Scientist: The binder covers a mostly helical surface on a DNA alkylation repair enzyme from Clostridia, where leucines and isoleucines lie among charged and polar side chains.

The target sequence is: MDIFKTFYDARDDENAAKMSAYMKNKFPFLGIPKPIRAKLSKDFLKDKKKDKEVHWQFIFQCYDMPEREFHYFALDYLTAVKALLVSNDIDKIEKLIITNQRKDRHRHFKRGDT

The starting binder is: EEEEEIEKLIARGLREIVVVLPAFDQRPRLSPKDRKRVRKAIRLLKKIKDIIEENGEEGLEEIKEVLEIVIEFLEKLLKELQ

This is the structural model for those sequences.
């Protein structure tokens, strides 16, 4: 099951433009409203509660995607598995917050250095 | 702009905890100094959460959710490690 494909297939370009405008055009969106995102991810998240550890690679994979709904999905995952957090995960949480800071207003993103 | 300052404050709060991480891994209990640092971090993170709630900006909701998870984890840690 490819949850990323599932999200892309649920794309709504008109709604994405509205969501992006609400966020002052700082973030691209897929256009998936929260209730629909919850439905699309329900079985995935239920299965992940059976995991024995937090899969940080998945979280950062979500944050590598440009669209904001993937970032929300990463947090939905983290909320679902938060009982698995251990003290060593604090470094990963700090990295997550710093990665979030690198959004549209980060110097690297906006400079067009290519 | 305001998001960058809030994230800097969060990073400062989390750094208070990073210094005690080796103690968590090596011992089942926190020293009084380590407990004080964890409590200080909790207070700082709660203050930052309150600032985000007062601003109401949608872009900051994501950070608030992470802070709630971290605060809950740290409070559990204080209880379990005596």
């Amino acid at each position: 099951m490819d949850i990323f494909k599932t999200f892309y297939d649920a794309r709504d370009d008109e709604n994405a433009a509205k969501m992006s405008a609400y966020m002052k055009n700082k973030f691209p969106f897929l256009g998936i409203p929260k209730p629909i995102r919850a439905k699309l991810s329900k079985d995935f998240l239920k299965d992940k509660k059976k995991d024995k550890e937090v899969h940080w690679q998945f979280i950062f994979q979500c944050y590598d995607m440009p669209e904001r709904e993937f970032h929300y999905f990463a947090l939905d995952y983290l909320t679902a598995v938060k009982a698995l957090l251990v003290s060593n995960d604090i470094d990963k949480i700090e990295k997550l917050i710093i990665t979030n800071q690198r959004k549209d207003r980060h110097r690297h993103f906006k400079r067009g250095d290519t | 702009e305001e998001e960058e300052e809030i994230e800097k404050l969060i990073a400062r709060g989390l750094r208070e905890i990073v210094v005690v991480l080796p103690a968590f891994d090596q011992r089942p209990r926190l020293s009084p100094k380590d407990r004080k640092r964890v409590r200080k971090a909790i207070r700082l993170l709660k203050k930052i959460k309150d600032i985000i709630e007062e601003n109401g900006e949608e872009g900051l909701e994501e950070i608030k959710e992470v802070l709630e998870i971290v605060i809950e984890f740290l409070e559990k840690l204080l209880k379990e490690l005596q």

How do they fit together?

Colleague: All structures and outcomes here are computed, with nothing measured in a lab. The binder's first and third helices cover target L75, L78, I90, I93 and I97, while a binder loop reaches target Y22, M23 and R68. Each variant is made from and compared with the reference, the best design so far.

Scientist: What does K76->R, in the binder's third helix, do?

Colleague: It is predicted to be neutral, so the reference stays. Lysine has no stable partner, whereas arginine hydrogen-bonds to the backbone of target K82 and L85 and touches A83. Meanwhile, binder R15 loses its salt bridge to target E94, which may offset those additions.

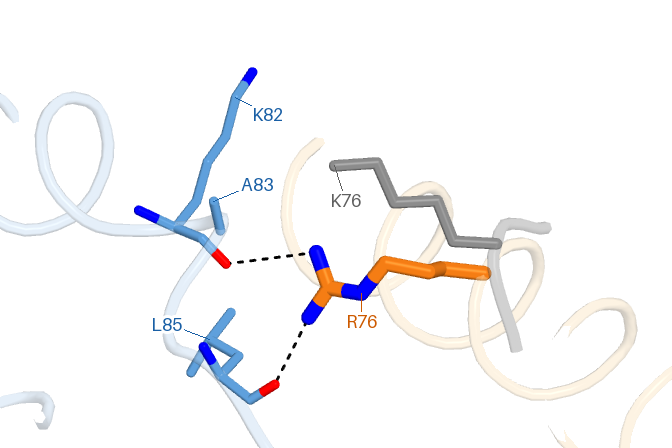
K76->R is shown with the old side chain in gray, the new one in orange, and target K82, A83 and L85 in blue. Throughout, dashed lines are the polar contacts of just the one model drawn; the description keeps to bonds found in a majority of the models.

Scientist: And L14->I + E61->D + I63->M + F73->Y?

Colleague: The modelled interaction gets much stronger, and this becomes the reference. The binder shifts, and its first-helix residue 14 moves from target E94 to I97. In the third helix, D61 gains a salt bridge to target R68 and a hydrogen bond to Y72, while M63 settles against target N100 and Q101. Binder Y73 keeps phenylalanine's hydrophobic partners, adds target I93, and hydrogen-bonds to the backbone of V86, S87 and I90. A ring tipped with a hydroxyl seems well suited there, though no edit can be credited alone.

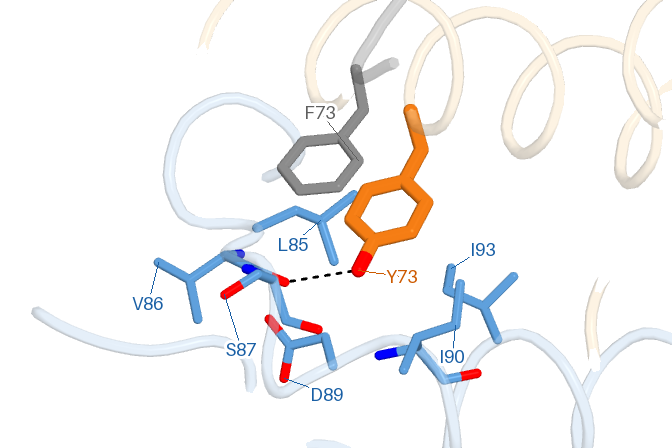
F73->Y is shown among target L85, V86, S87, I90 and I93.

Scientist: What about E62->D in the third helix?

Colleague: That is a large predicted loss. Glutamate forms a salt bridge with target R68 and a hydrogen bond with H71; with aspartate, the binder cannot be placed reliably. The shorter side chain may hold its charge in an unfavorable spot.

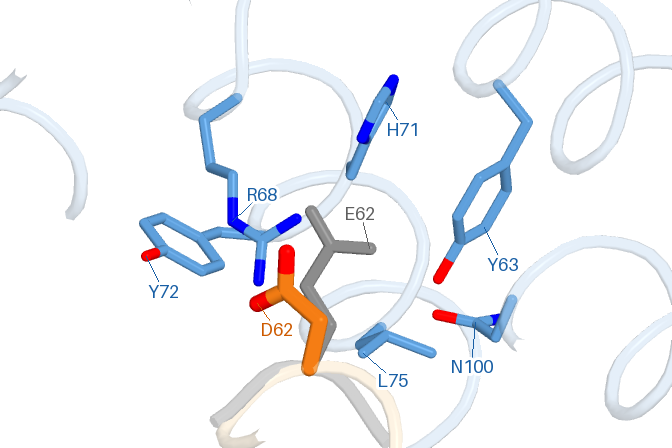
E62->D is laid onto the earlier design's pose beside target R68, H71 and Y72.

Scientist: How does D25->K + E58->P fare?

Colleague: The predicted effect is positive, and both are kept. In the first helix, an aspartate that only grazes the target gives way to a lysine paired with target D91. In the loop, proline gives up a hydrogen bond to target Y22 but still rests on Y22 and M23. Better charge matching or a stiffer loop could contribute.

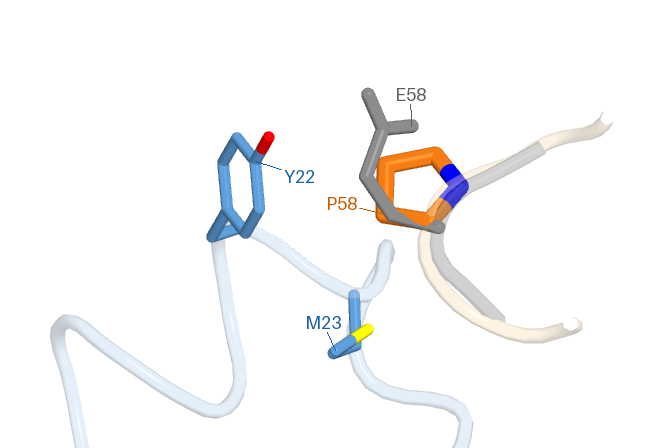
E58->P appears beside target Y22 and M23.

Scientist: What happens with E62->A?

Colleague: It is predicted to be beneficial and joins the reference. Glutamate's salt bridge to target R68 and hydrogen bond to target Y63 disappear, leaving alanine against target Y72. Since aspartate fares so poorly, I infer that burying an acid here costs more than its bonds repay, especially with binder D61 already serving that arginine.

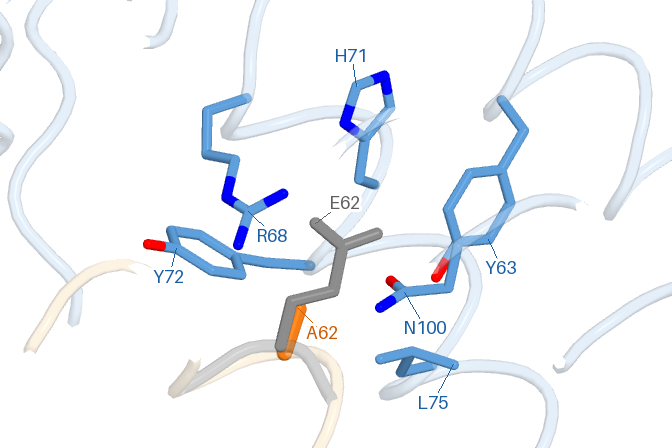
E62->A is drawn with target Y63, R68, H71 and Y72.

Scientist: And I10->T + D61->L?

Colleague: The modelled interaction gets weaker, so neither stays. First-helix residue 10 touches target Q101 either way. Leucine at 61, however, loses aspartate's bonds to target R68 and Y72 and finds no lasting replacement. That is the likelier cause, although the edits are not separated.

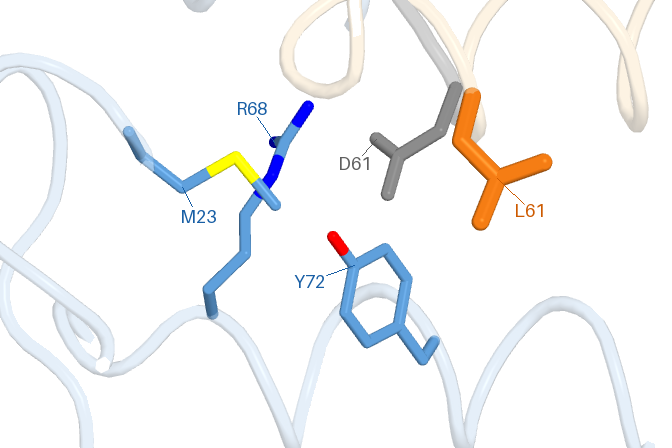
D61->L is shown near target M23, R68 and Y72.

Scientist: What comes of P58->L + V66->Y?

Colleague: A predicted loss, leaving the reference unchanged. Leucine lets go of target Y22 and M23. In the third helix, tyrosine retains valine's contacts with target L75 and N100 but loses L96 and I97, and the binder shifts. The ring may be too bulky for the original fit, but the loop edit could matter too.

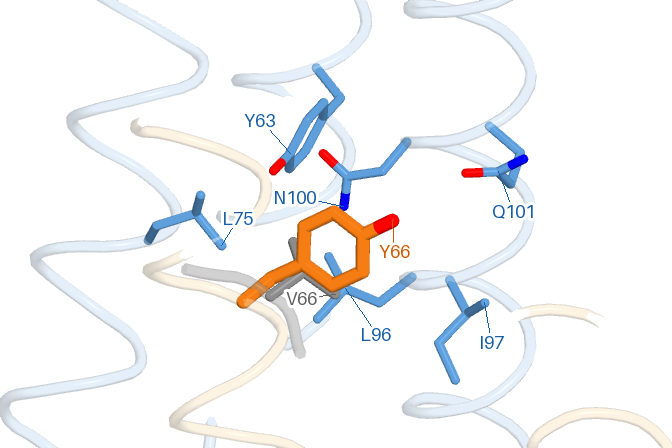
V66->Y appears with target L75, L96, I97 and N100.

Scientist: How about K25->Q + V66->W + V70->I + Y73->N?

Colleague: The predicted effect is neutral, and the set is not adopted. Yet the binder sits quite differently. Its residue 25 leaves target I90 and D91 for the region around R68 and Y72, while W66 moves onto target I90, D91 and E94. Binder I70 also meets target I90 and E94, and N73 lacks tyrosine's backbone bonds. With the interface rearranged, this says little about tolerance for these edits in the reference pose.

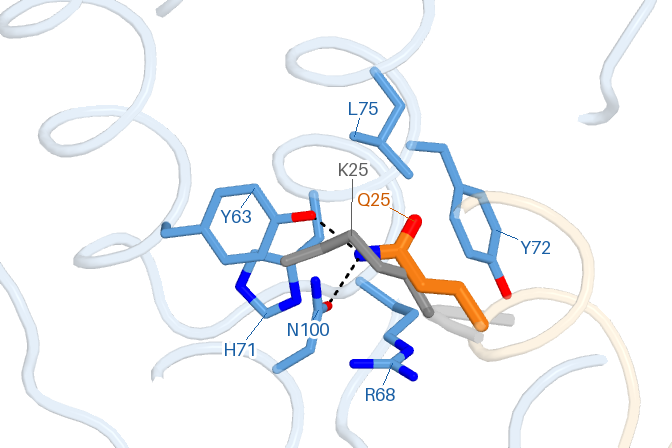
K25->Q is shown with the old binder laid onto the new pose, near target Y63, R68, Y72 and N100.

Scientist: What does A11->S + E72->L do?

Colleague: The modelled interaction stays about level, and so the reference stands. Serine in the first helix gains a hydrogen bond to target Q101, while leucine in the third gives up the salt bridge to target K82. These may cancel, or both may matter little.

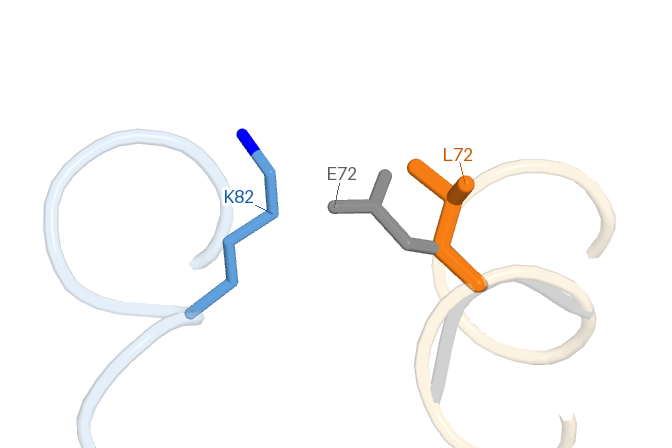
E72->L is drawn beside target K82.

Scientist: And L21->Y + M63->N?

Colleague: The pair is predicted to be deleterious and is dropped. First-helix residue 21 keeps target I90 and adds D91. Asparagine at 63 only skims the surface, where methionine lies against target I97, N100 and Q101. Losing that long, nonpolar side chain is a plausible cause.

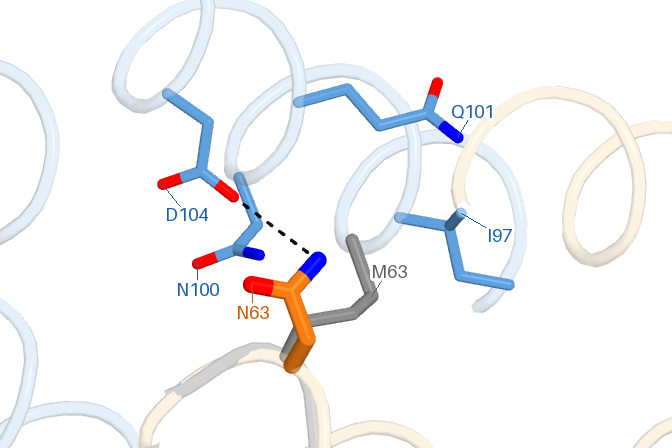
M63->N appears with target I97, N100, Q101 and D104.

Scientist: What does K76->R do on the current reference?

Colleague: There is no clear predicted change, so lysine remains. Here it already hydrogen-bonds to the backbone of target A83 and L85. Arginine bonds to target K82 and L85 instead, apparently an even trade.

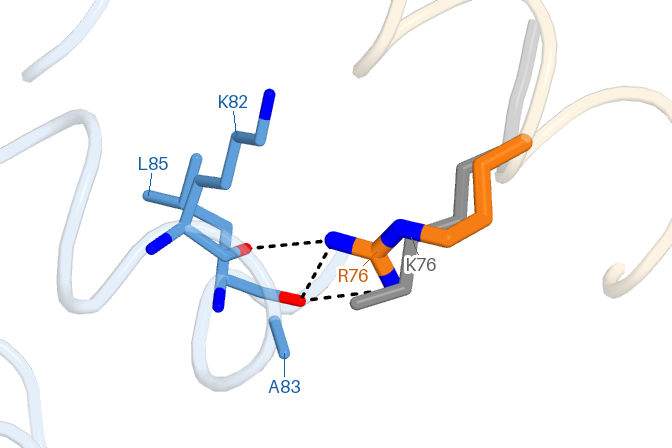
K76->R is shown beside target K82, A83 and L85.

Scientist: How does L21->A + K25->V turn out?

Colleague: It is predicted to be neutral and is not carried forward. Alanine still reaches target I90, while valine loses lysine's salt bridge to target D91. New contacts from binder I14 to target Q101 and binder I17 to target I97 may compensate.

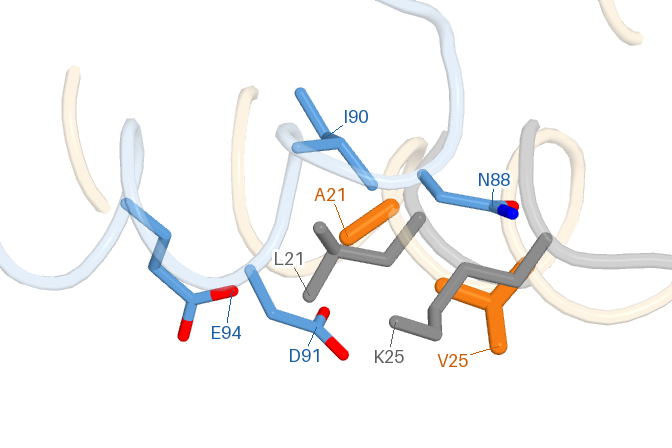
L21->A + K25->V is drawn with target N88, I90, D91 and E94.

Scientist: What about E7->N + F24->I, at opposite ends of the first helix?

Colleague: That brings a predicted gain and a new reference. Residue 7 keeps its contacts with target Q101 and R105. Residue 24 stays against target S87 and I90, though it loses a backbone hydrogen bond. Binder E4 gains a salt bridge to target R105, but the edited residues' own contacts do not explain the improvement.

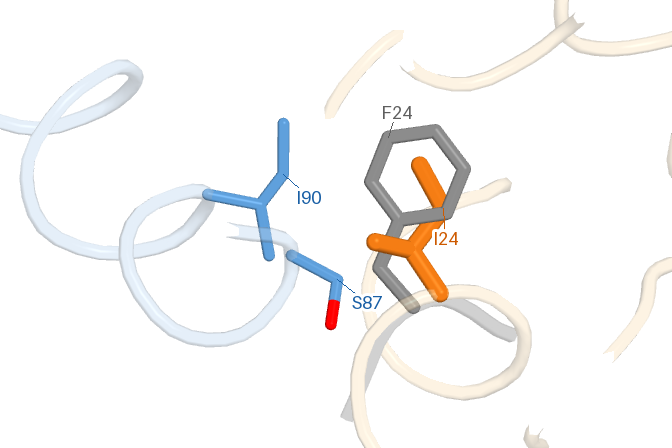
F24->I appears next to target S87 and I90.

Scientist: And E65->S + K76->M in the third helix?

Colleague: The predicted effect is neutral, and neither is retained. Serine removes a negative charge near target D76, while methionine forfeits lysine's hydrogen bonds to the backbone of target A83 and L85. Relief from repulsion may balance the lost bonds.

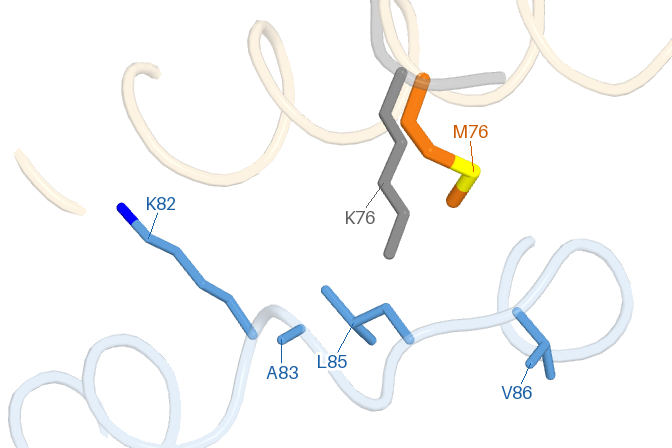
K76->M is shown with target K82, A83, L85 and V86.

Scientist: What happens with L74->R in the same helix?

Colleague: The modelled interaction gets far weaker, and no trustworthy placement emerges. Leucine only brushes target I90, so lost contacts do not explain this. It may support the binder's own helical core, where a charge would be disruptive. Leucine stays.

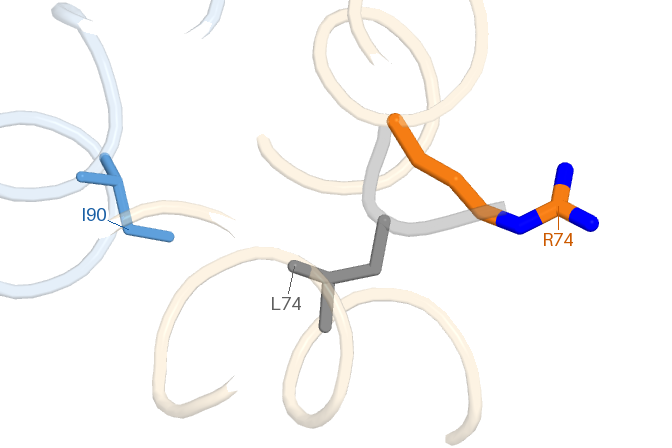
L74->R is laid onto the earlier design's pose near target I90.

Scientist: How about N7->K + V66->F?

Colleague: The predicted effect is negative, so both are set aside. Lysine loses the contacts with target Q101 and R105 and sits near the like-charged target R107. Binder E4 also loses its salt bridge. Phenylalanine adds target L78 and I93 while losing N100. Repulsion, crowding or both could outweigh its wider reach.

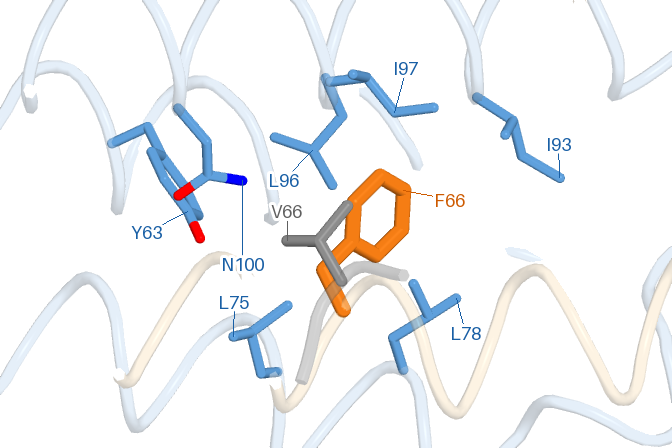
V66->F is drawn among target L75, L78, I93, L96 and I97.

Scientist: What does L21->A + K76->R give?

Colleague: A predicted gain, and both enter the reference. Alanine keeps target I90 but releases D91, against which binder K25 now rests. Arginine hydrogen-bonds to the backbone of target K82 and L85 and lies along A83 and L85. Both edits appear in earlier neutral variants, so the benefit may depend on their pairing or on the surrounding sequence, including the retained binder K25.

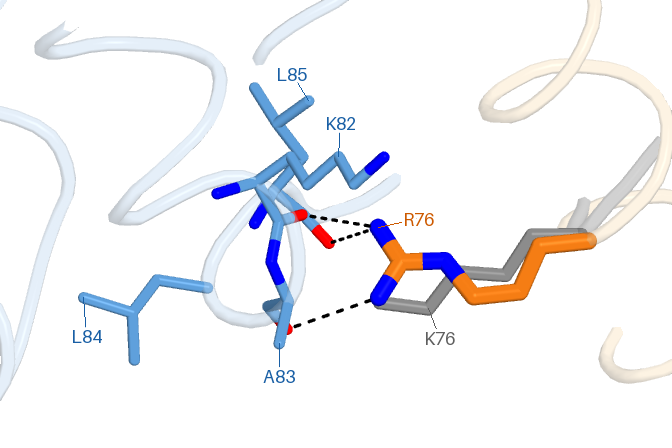
K76->R appears with target K82, A83, L84 and L85.

Scientist: And G59->I + E65->T?

Colleague: The modelled interaction is essentially unchanged, as is the reference. In the loop, isoleucine preserves glycine's backbone hydrogen bond to target R68 and adds contacts with M23, K24, K26 and F27. Threonine removes the acid near target D76 and touches L75. These changes look favorable, and the contacts do not explain the lack of gain.

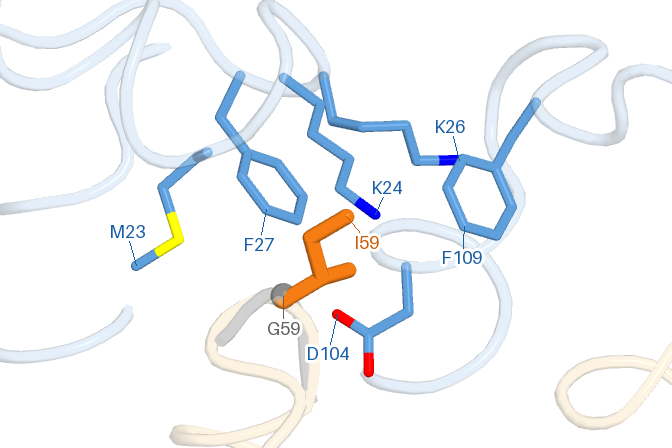
G59->I is shown beside target M23, K24, K26 and F27.

Scientist: What about A21->N + I24->L + K25->S + G59->Y?

Colleague: Together they are predicted to be neutral and are not kept. Asparagine adds a hydrogen bond to target E94, leucine retains target S87 and I90, and serine loses the salt bridge to target D91. Tyrosine keeps the backbone bond to target R68 and covers M23, K26 and F27. Losses elsewhere, including binder M63's contact with target I97, may offset the additions.

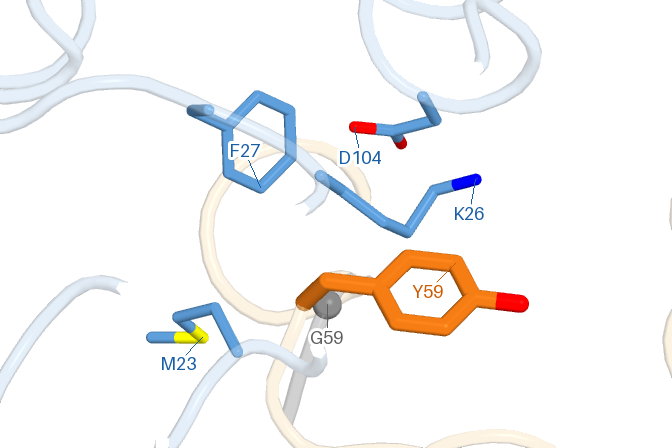
G59->Y is drawn with target M23, K26, F27 and D104.

Scientist: Which design comes out best overall?

Colleague: The reference that takes in L21->A + K76->R, whose modelled interaction is far stronger than the starting binder's, with a confidently predicted interface. In full, it carries E7->N + L14->I + L21->A + F24->I + D25->K + E58->P + E61->D + E62->A + I63->M + F73->Y + K76->R.

Its sequence is: EEEEEINKLIARGIREIVVVAPAIKQRPRLSPKDRKRVRKAIRLLKKIKDIIEENGEPGLDAMKEVLEIVIEYLERLLKELQ

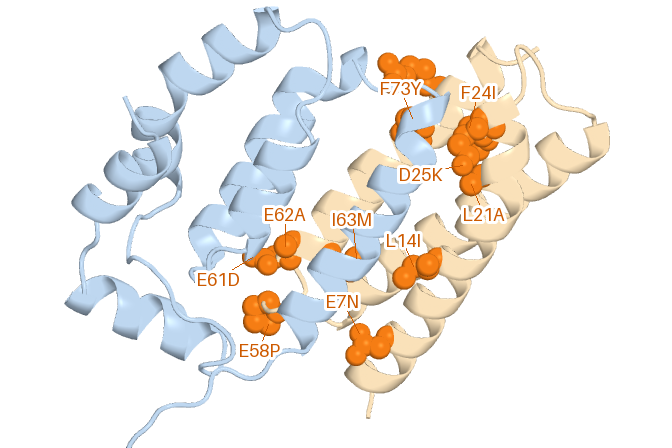
The final complex shows the target in pale blue and the binder in pale orange, with side chains that differ from the start as orange spheres.

Scientist: So what does this target want from a binder?

Colleague: The predictions favor a nonpolar center, with binder I14, M63, V66 and V70 around target I97, and binder I17, A21 and I24 around target I90. They favor tyrosine at binder 73, combining hydrophobic contact with hydrogen bonds to the target backbone. At the edges, they favor binder D61 for target R68 and Y72, binder K25 for target D91, and binder P58 against target Y22 and M23. Arginine at binder 76 accompanies a gain only alongside A21. Most of these preferences come from grouped edits; the gain from small, uncharged alanine at binder 62 is the one seen in isolation.

On the binder, the predictions argue most strongly against aspartate at 62 and arginine at 74. More tentatively, they disfavor leucine at 58 or 61, asparagine at 63, lysine at 7, and aromatic rings at 66 in this pose. Extra contacts, such as those from larger residues at 59, do not by themselves ensure a predicted gain.